# Fitting a minibinder to toxin RelG

How can a small protein cover a greasy patch while satisfying the charged and polar groups around it? The bacterial toxin RelG poses this problem at a site where helices and strands set hydrophobic side chains beside hydroxyls, acids and bases.

Target sequence: MASYSVLIKTSASKELEAVEPRTVRVRIVSRIQGLSQTPRPHGSQKLAGEEERYRIRQGAYRIVYSVDDERRVVEVVKIGHRRDVYR

Starting minibinder, 94 residues: PSGLARQLITVAKKLIKALKKIIHKDPDTVNRLIKILRKTIQALNEGDAELAAAYYYIAKMDFERFIRKYPDKEAIDLHNEFDSIMQDFVKENQ

Structure prediction before any mutation:
């Protein structure tokens, strides 16, 4: 079964680099990596709107990403602490 | 570092050099890629396989976005070599 390519928006990459401590960052990366095999894992929430966007959790962090099934691409668009992601 | 870790460090250093040649295409992205690759090298030198793999995956996501926009044969070849060795390295350290 072909996996999805996982890309990251520049702003989300900067947000990920800022996550502390490193153990939390590693867990977030592992969660993102899993999207390549399962772009809509258990606990994913489809976000309202016209885009195919989803949110998943890793601890206190939210990861927002888009899915393009035709191109088999996932793009991570935002990573933030749960209080900041809704802003 | 292990034999695979030394290979990864060598290829990462070559990739950094290749990226510097094309930094003018997107200086912000290339500088970020180089920073992440240096962190990958540091984790490999420290024997922290999990951290090295995490930094690499961040670099991979950024690199694939960049190279789709600005293809470069040398950078692509080095990235593919690094990715292949990293897959073996991760399996060895599971």
């Amino acid at each position: 079964m072909a996996s999805y390519s996982v890309l990251i928006k520049t702003s989300a990459s900067k947000e990920l680099e800022a996550v502390e401590p490193r153990t939390v960052r590693v867990r977030i990366v592992s969660r993102i990596q899993g999207l390549s095999q399962t772009p809509r894992p258990h606990g994913s929430q489809k976000l309202a709107g016209e885009e195919e966007r989803y949110r998943i959790r890793q601890g206190a962090y939210r990861i927002v990403y888009s899915v393009d099934d035709e191109r088999r691409v996932v793009e991570v668009v935002k990573i933030g602490h749960r209080r900041d992601v809704y802003r | 570092p292990s034999g695979l870790a030394r290979q990864l460090i060598t290829v990462a250093k070559k990739l950094i050099k290749a990226l510097k040649k094309i930094i003018h295409k997107d200086p912000d992205t290339v500088n970020r890629l180089i920073k992440i690759l240096r962190k990958t090298i540091q984790a490999l030198n420290e024997g922290d396989a999990e951290l090295a793999a995490a930094y690499y995956y961040i670099a991979k996501m950024d690199f694939e976005r960049f190279i789709r926009k600005y293809p470069d044969k040398e950078a692509i070849d080095l990235h593919n070599e690094f990715d292949s060795i990293m897959q073996d390295f991760v399996k060895e350290n599971q």

The binder meets RelG mainly through helix 3, with help from helix 2 and a loop. Each trial mutates the working design, the best sequence so far, and is compared with it. All structures and binding effects here are computed, and only experiments could confirm them.

## Helices 2 and 3

What happens when R32T shortens an arginine on binder helix 2? Predicted binding is greatly reduced. Arg32 rests against target Thr10, close to the like charge of target Lys14. The variant cannot be placed reliably, so its contacts offer no explanation.

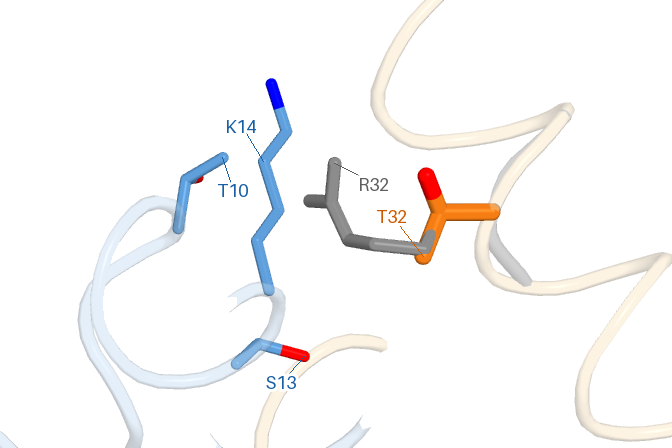
R32T is overlaid on the earlier pose near target Thr10, Ser13 and Lys14, with the old side chain gray, the new one orange and target residues blue. Here and below, any dashes link polar atoms that lie close in one sampled model; the text follows the consensus of the predictions, so the two can differ.

How does R68L fare on helix 3? Predicted binding is essentially unchanged, and the starting design stays. Arg68 lies against target Leu7, whereas leucine finds no lasting partner, and binder Met61 also loses touch with Leu7. These contacts appear dispensable here.

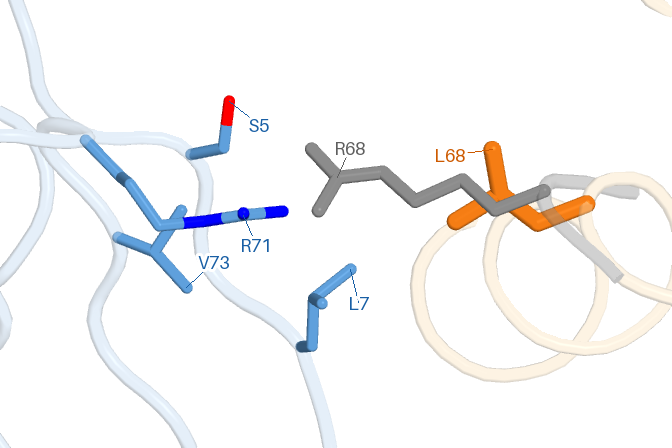
R68L is shown with target Ser5, Leu7, Arg71 and Val73.

What about D28T+R32P, both on helix 2? The predicted loss is large, and no dependable binding geometry emerges. Binder Asp28 has no stable target contact to give up, while Arg32 touches target Thr10. Proline may distort the helix, but the two mutations' effects cannot be separated.

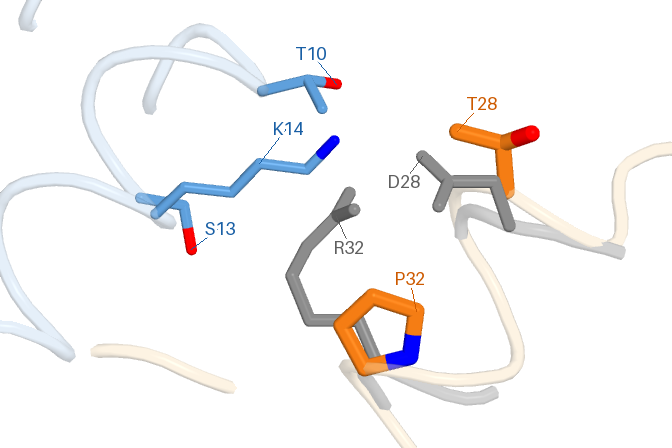
D28T+R32P is superimposed on the earlier pose beside target Thr10, Ser13 and Lys14.

Does swapping isomers with I58L matter? It reduces predicted binding. Ile58, on helix 3, nestles against target Leu16 and Val29, and the leucine variant's placement is uncertain. Leucine is similarly greasy but branches farther from the backbone, which suggests that this patch is sensitive to shape.

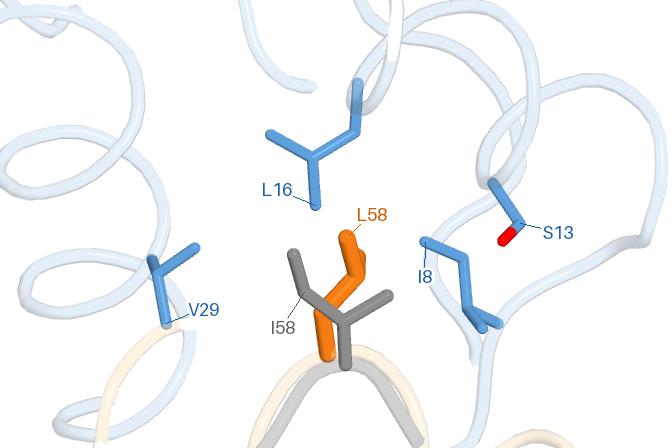
I58L is overlaid on the earlier pose among target Ile8, Ser13, Leu16 and Val29.

Suppose E64F+R65V makes two charged helix 3 residues hydrophobic: what follows? A large predicted loss, with no trustworthy model of the complex. Glu64 only grazes target Val6 and Leu7, but Arg65 hydrogen-bonds to target Thr10 and forms a salt bridge with target Glu75. Valine's side chain can do neither, though the phenylalanine may share the blame.

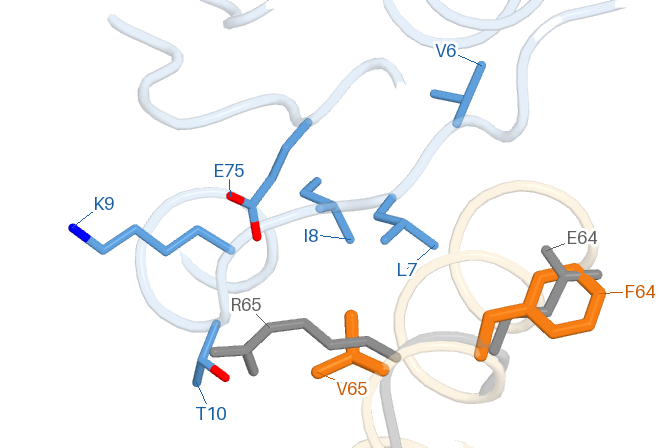
E64F+R65V is laid onto the earlier pose near target Val6, Leu7, Thr10 and Glu75.

Where does Y57T lead? Predicted binding is reduced. The tyrosine on helix 3 covers target Val29 and Gln33. Threonine probably cannot reach as far, although the variant's position is too uncertain to confirm this.

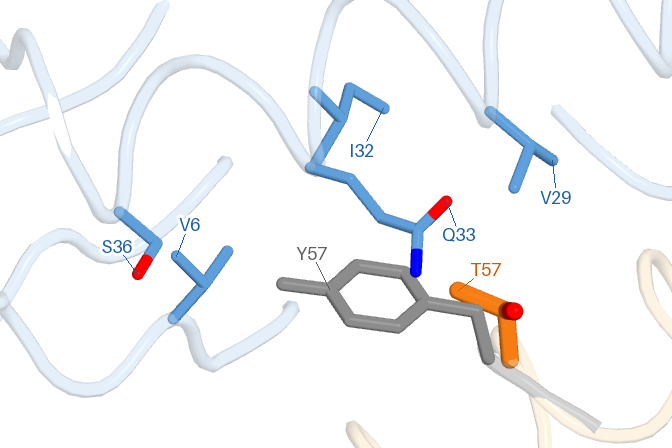
Y57T appears with target Val6, Val29, Ile32, Gln33 and Ser36.

## Helix 4, beyond the contact face

What does F82M do, exchanging a rigid ring for a flexible chain? Predicted binding is improved, and Met82 enters the working design. Neither residue keeps in contact with RelG, so direct contacts do not explain the gain. A change in the binder's own packing is one possibility.

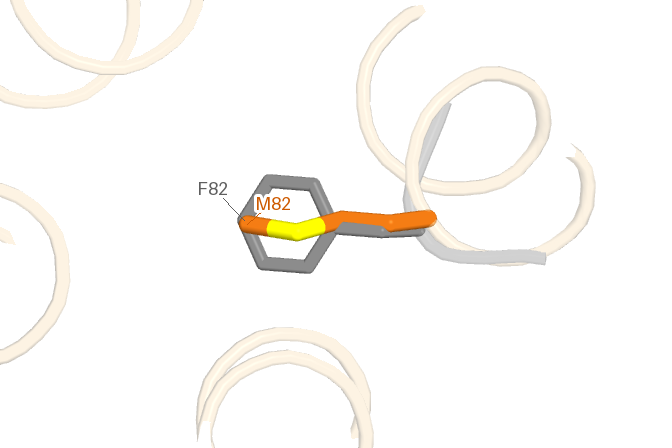
F82M is shown with no target residue near enough to draw.

## The hydrophobic patch and its polar rim

How does R32N+M61L compare with this new working design? It brings a predicted loss. Asn32 still touches target Thr10, but hydrogen-bonds to target Ser13 instead. On helix 3, Met61 spans target Val6, Leu7, Ile8 and Ile32, while leucine reaches only Val6 and Ile8. Binder Arg65 and Arg68 also lose their packing against target Lys9 and Leu7, respectively. Thinner packing is a plausible cause, though neither mutation is isolated.

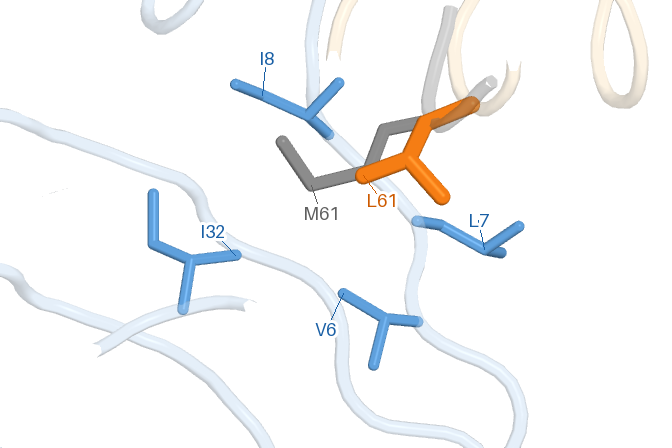
M61L is shown against target Val6, Leu7, Ile8 and Ile32.

And if Y57G removes a side chain altogether? Predicted binding is sharply reduced. Tyr57 now lies across target Val29, Ile32 and Gln33, and without it no convincing complex emerges. Glycine offers even less surface than threonine and tends to loosen helices, so both results suggest a need for bulk here.

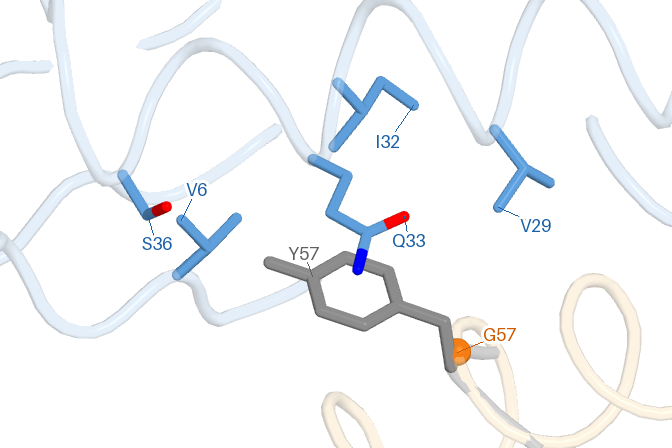
Y57G is overlaid on the earlier pose near target Val29, Ile32 and Gln33.

What comes of Y55E, which puts an acid on helix 3? A large predicted gain, and the mutation is carried forward. Tyrosine's hydrogen bond to target Arg25 becomes a salt bridge, apparently outweighing the like charge of nearby target Glu17. Elsewhere, binder Glu46 pairs with target Arg22, Ile58 reaches target Arg25, and Arg68 hydrogen-bonds to target Ser5.

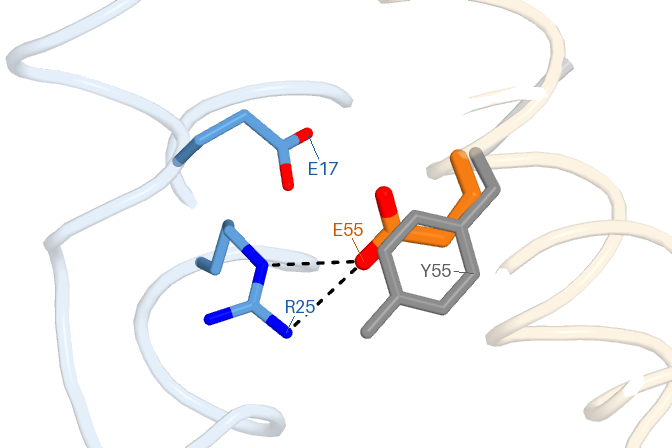
Y55E is shown beside target Glu17 and Arg25.

How does R32T+L51W turn out? Predicted binding is greatly improved, and both mutations join the working design. Thr32 still touches target Thr10, giving up arginine's hydrogen bonds to target Thr10 and Ser13 but also removing a positive charge near target Lys14. Trp51, on helix 3, leans on target Arg22 as leucine does, with an aromatic face that can suit arginine. Binder Thr29 gains a hydrogen bond to target Thr10, Ile58 meets target Ser13, and Met61 makes a backbone-to-backbone hydrogen bond with target Ile8.

R32T alone gives a large predicted loss in the starting design, so either its effect depends on context or the tryptophan more than compensates.

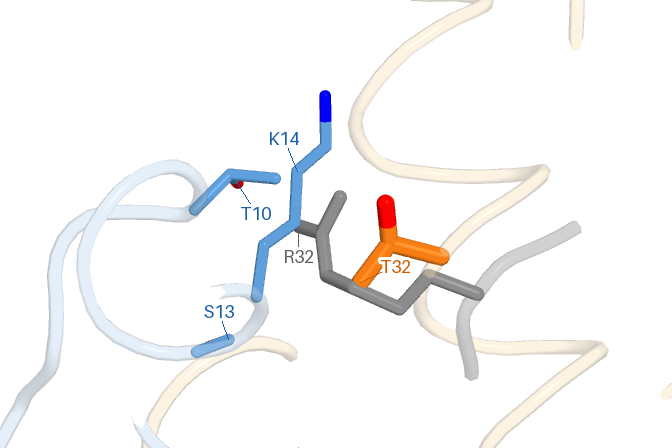
R32T is shown near target Thr10, Ser13 and Lys14.

What is the effect of R68K, which keeps the positive charge? Predicted binding is about the same, so Arg68 stays. Lysine drops the hydrogen bond to target Ser5 and merely brushes target Leu7 and Val73. As with leucine, the position seems tolerant.

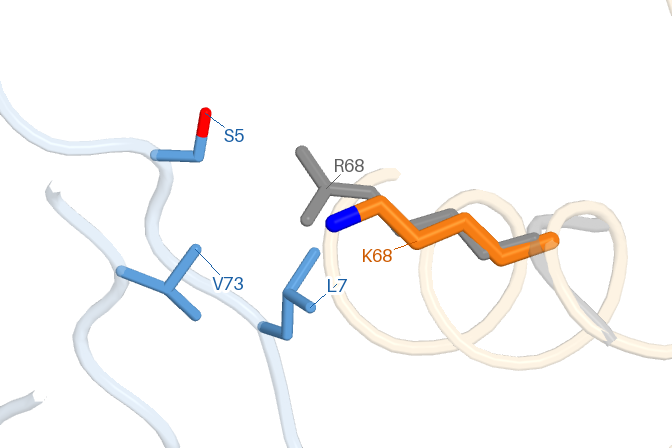
R68K appears alongside target Ser5, Leu7 and Val73.

What if A54Q lengthens a small side chain on helix 3? The result is a predicted loss. Glutamine keeps alanine's contacts with target Val26 and Val29, and adds packing and a hydrogen bond with target Arg25. Binder Lys39 is no longer near that arginine's like charge, but Ile58 loses it too, and Glu46 parts from target Arg22. The extra bulk may unsettle neighboring contacts.

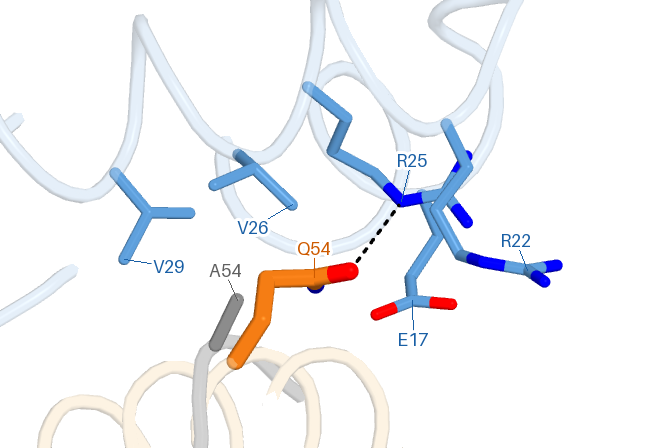
A54Q is shown among target Glu17, Arg22, Arg25, Val26 and Val29.

Does D48S, in the binder loop between helices 2 and 3, change anything? Predicted binding holds roughly level, and Asp48 is retained. Serine loses the salt bridge to target Arg22 and finds no steady replacement. Binder Glu46 also pairs with that arginine in the working design, perhaps making Asp48 redundant.

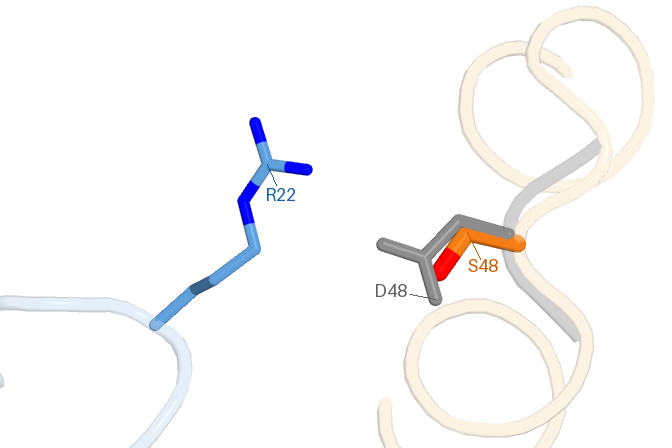
D48S is shown next to target Arg22.

How does an aromatic ring fare with A54Y? Predicted binding is greatly reduced. Tyrosine touches target Arg25 as well as Val26 and Val29, while binder Trp51 gains target Val26 and Arg65 pairs with target Glu75. On helix 2, however, Asp28 loses its salt bridge to target Lys14, and Thr29 and Thr32 leave target Thr10. As with glutamine, a larger residue seems to buy local contacts at the expense of others.

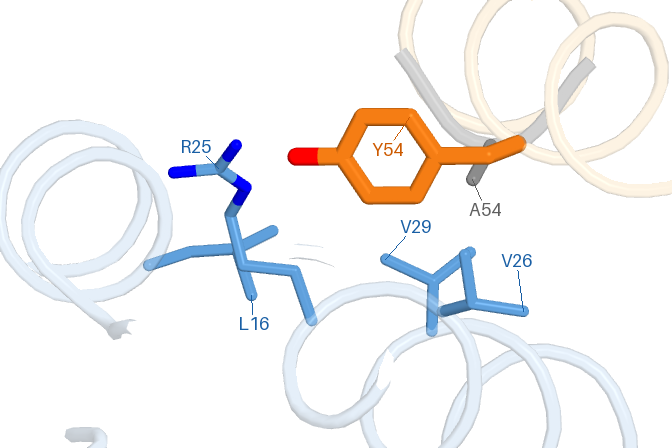
A54Y appears with target Leu16, Arg25, Val26 and Val29.

What does K39N+M61F bring? A large predicted loss. On helix 2, Lys39 forms a salt bridge with target Glu17, whereas asparagine only skims target Arg25. Phe61 lacks methionine's contact with target Ile32 and its backbone hydrogen bond to target Ile8. Binder Lys35 takes over the Glu17 pairing and Trp51 reaches target Val26, but Thr29 and Thr32 lose target Thr10, and Asp48 loses target Arg22. Both replacements for Met61 miss Ile32, hinting that its flexible reach matters, although neither is tested alone.

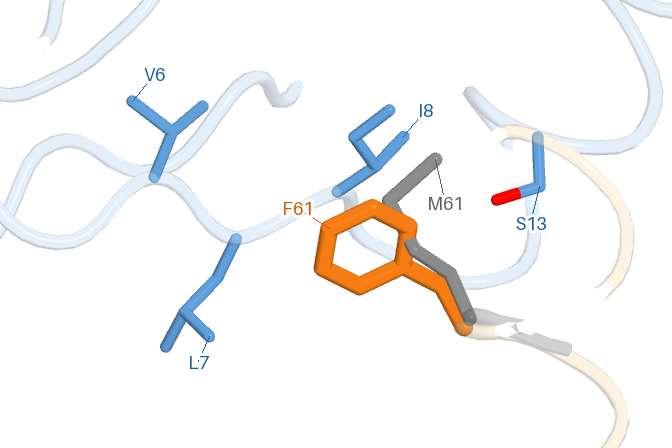
M61F is shown near target Val6, Leu7, Ile8 and Ser13, with the old binder laid onto the new pose.

## The whole interface

The best design of the series carries R32T+L51W+Y55E+F82M, and its predicted binding is greatly improved over the start.

Its sequence: PSGLARQLITVAKKLIKALKKIIHKDPDTVNTLIKILRKTIQALNEGDAEWAAAEYYIAKMDFERFIRKYPDKEAIDLHNEMDSIMQDFVKENQ

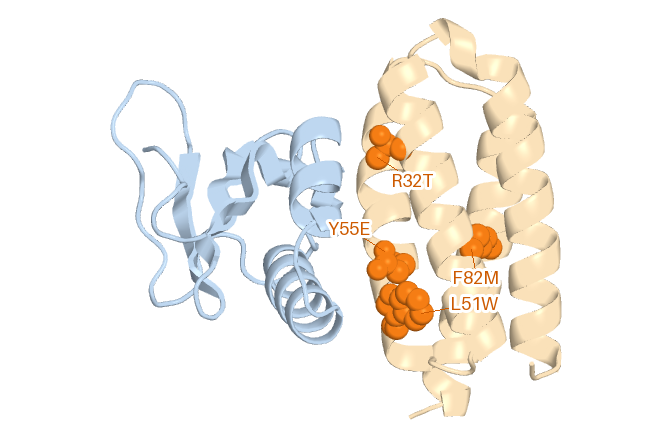
The final complex shows the target in pale blue and the binder in pale orange, with side chains that differ from the start as orange spheres.

So what does RelG want from a binder? The predictions favor a closely fitted hydrophobic face on helix 3: small Ala54 against target Val26 and Val29, broad Tyr57 over target Val29 and Gln33, and branched Ile58 at target Leu16 and Val29. Paired mutations also suggest keeping flexible Met61, which reaches from the target's strand to its Ile32, and a hydrogen-bonding Arg65 near target Thr10.

At the rim, they favor an acid at binder position 55 facing target Arg25, and Thr32 together with Trp51, against target Thr10 and Arg22 respectively. Binder Met82 helps for reasons the contacts leave open, while positions 48 and 68 tolerate the replacements tried. The predictions argue against enlarging position 54, shrinking 57 or altering the branching at 58, and, less certainly, against proline in helix 2 or hydrophobic residues at 64 and 65.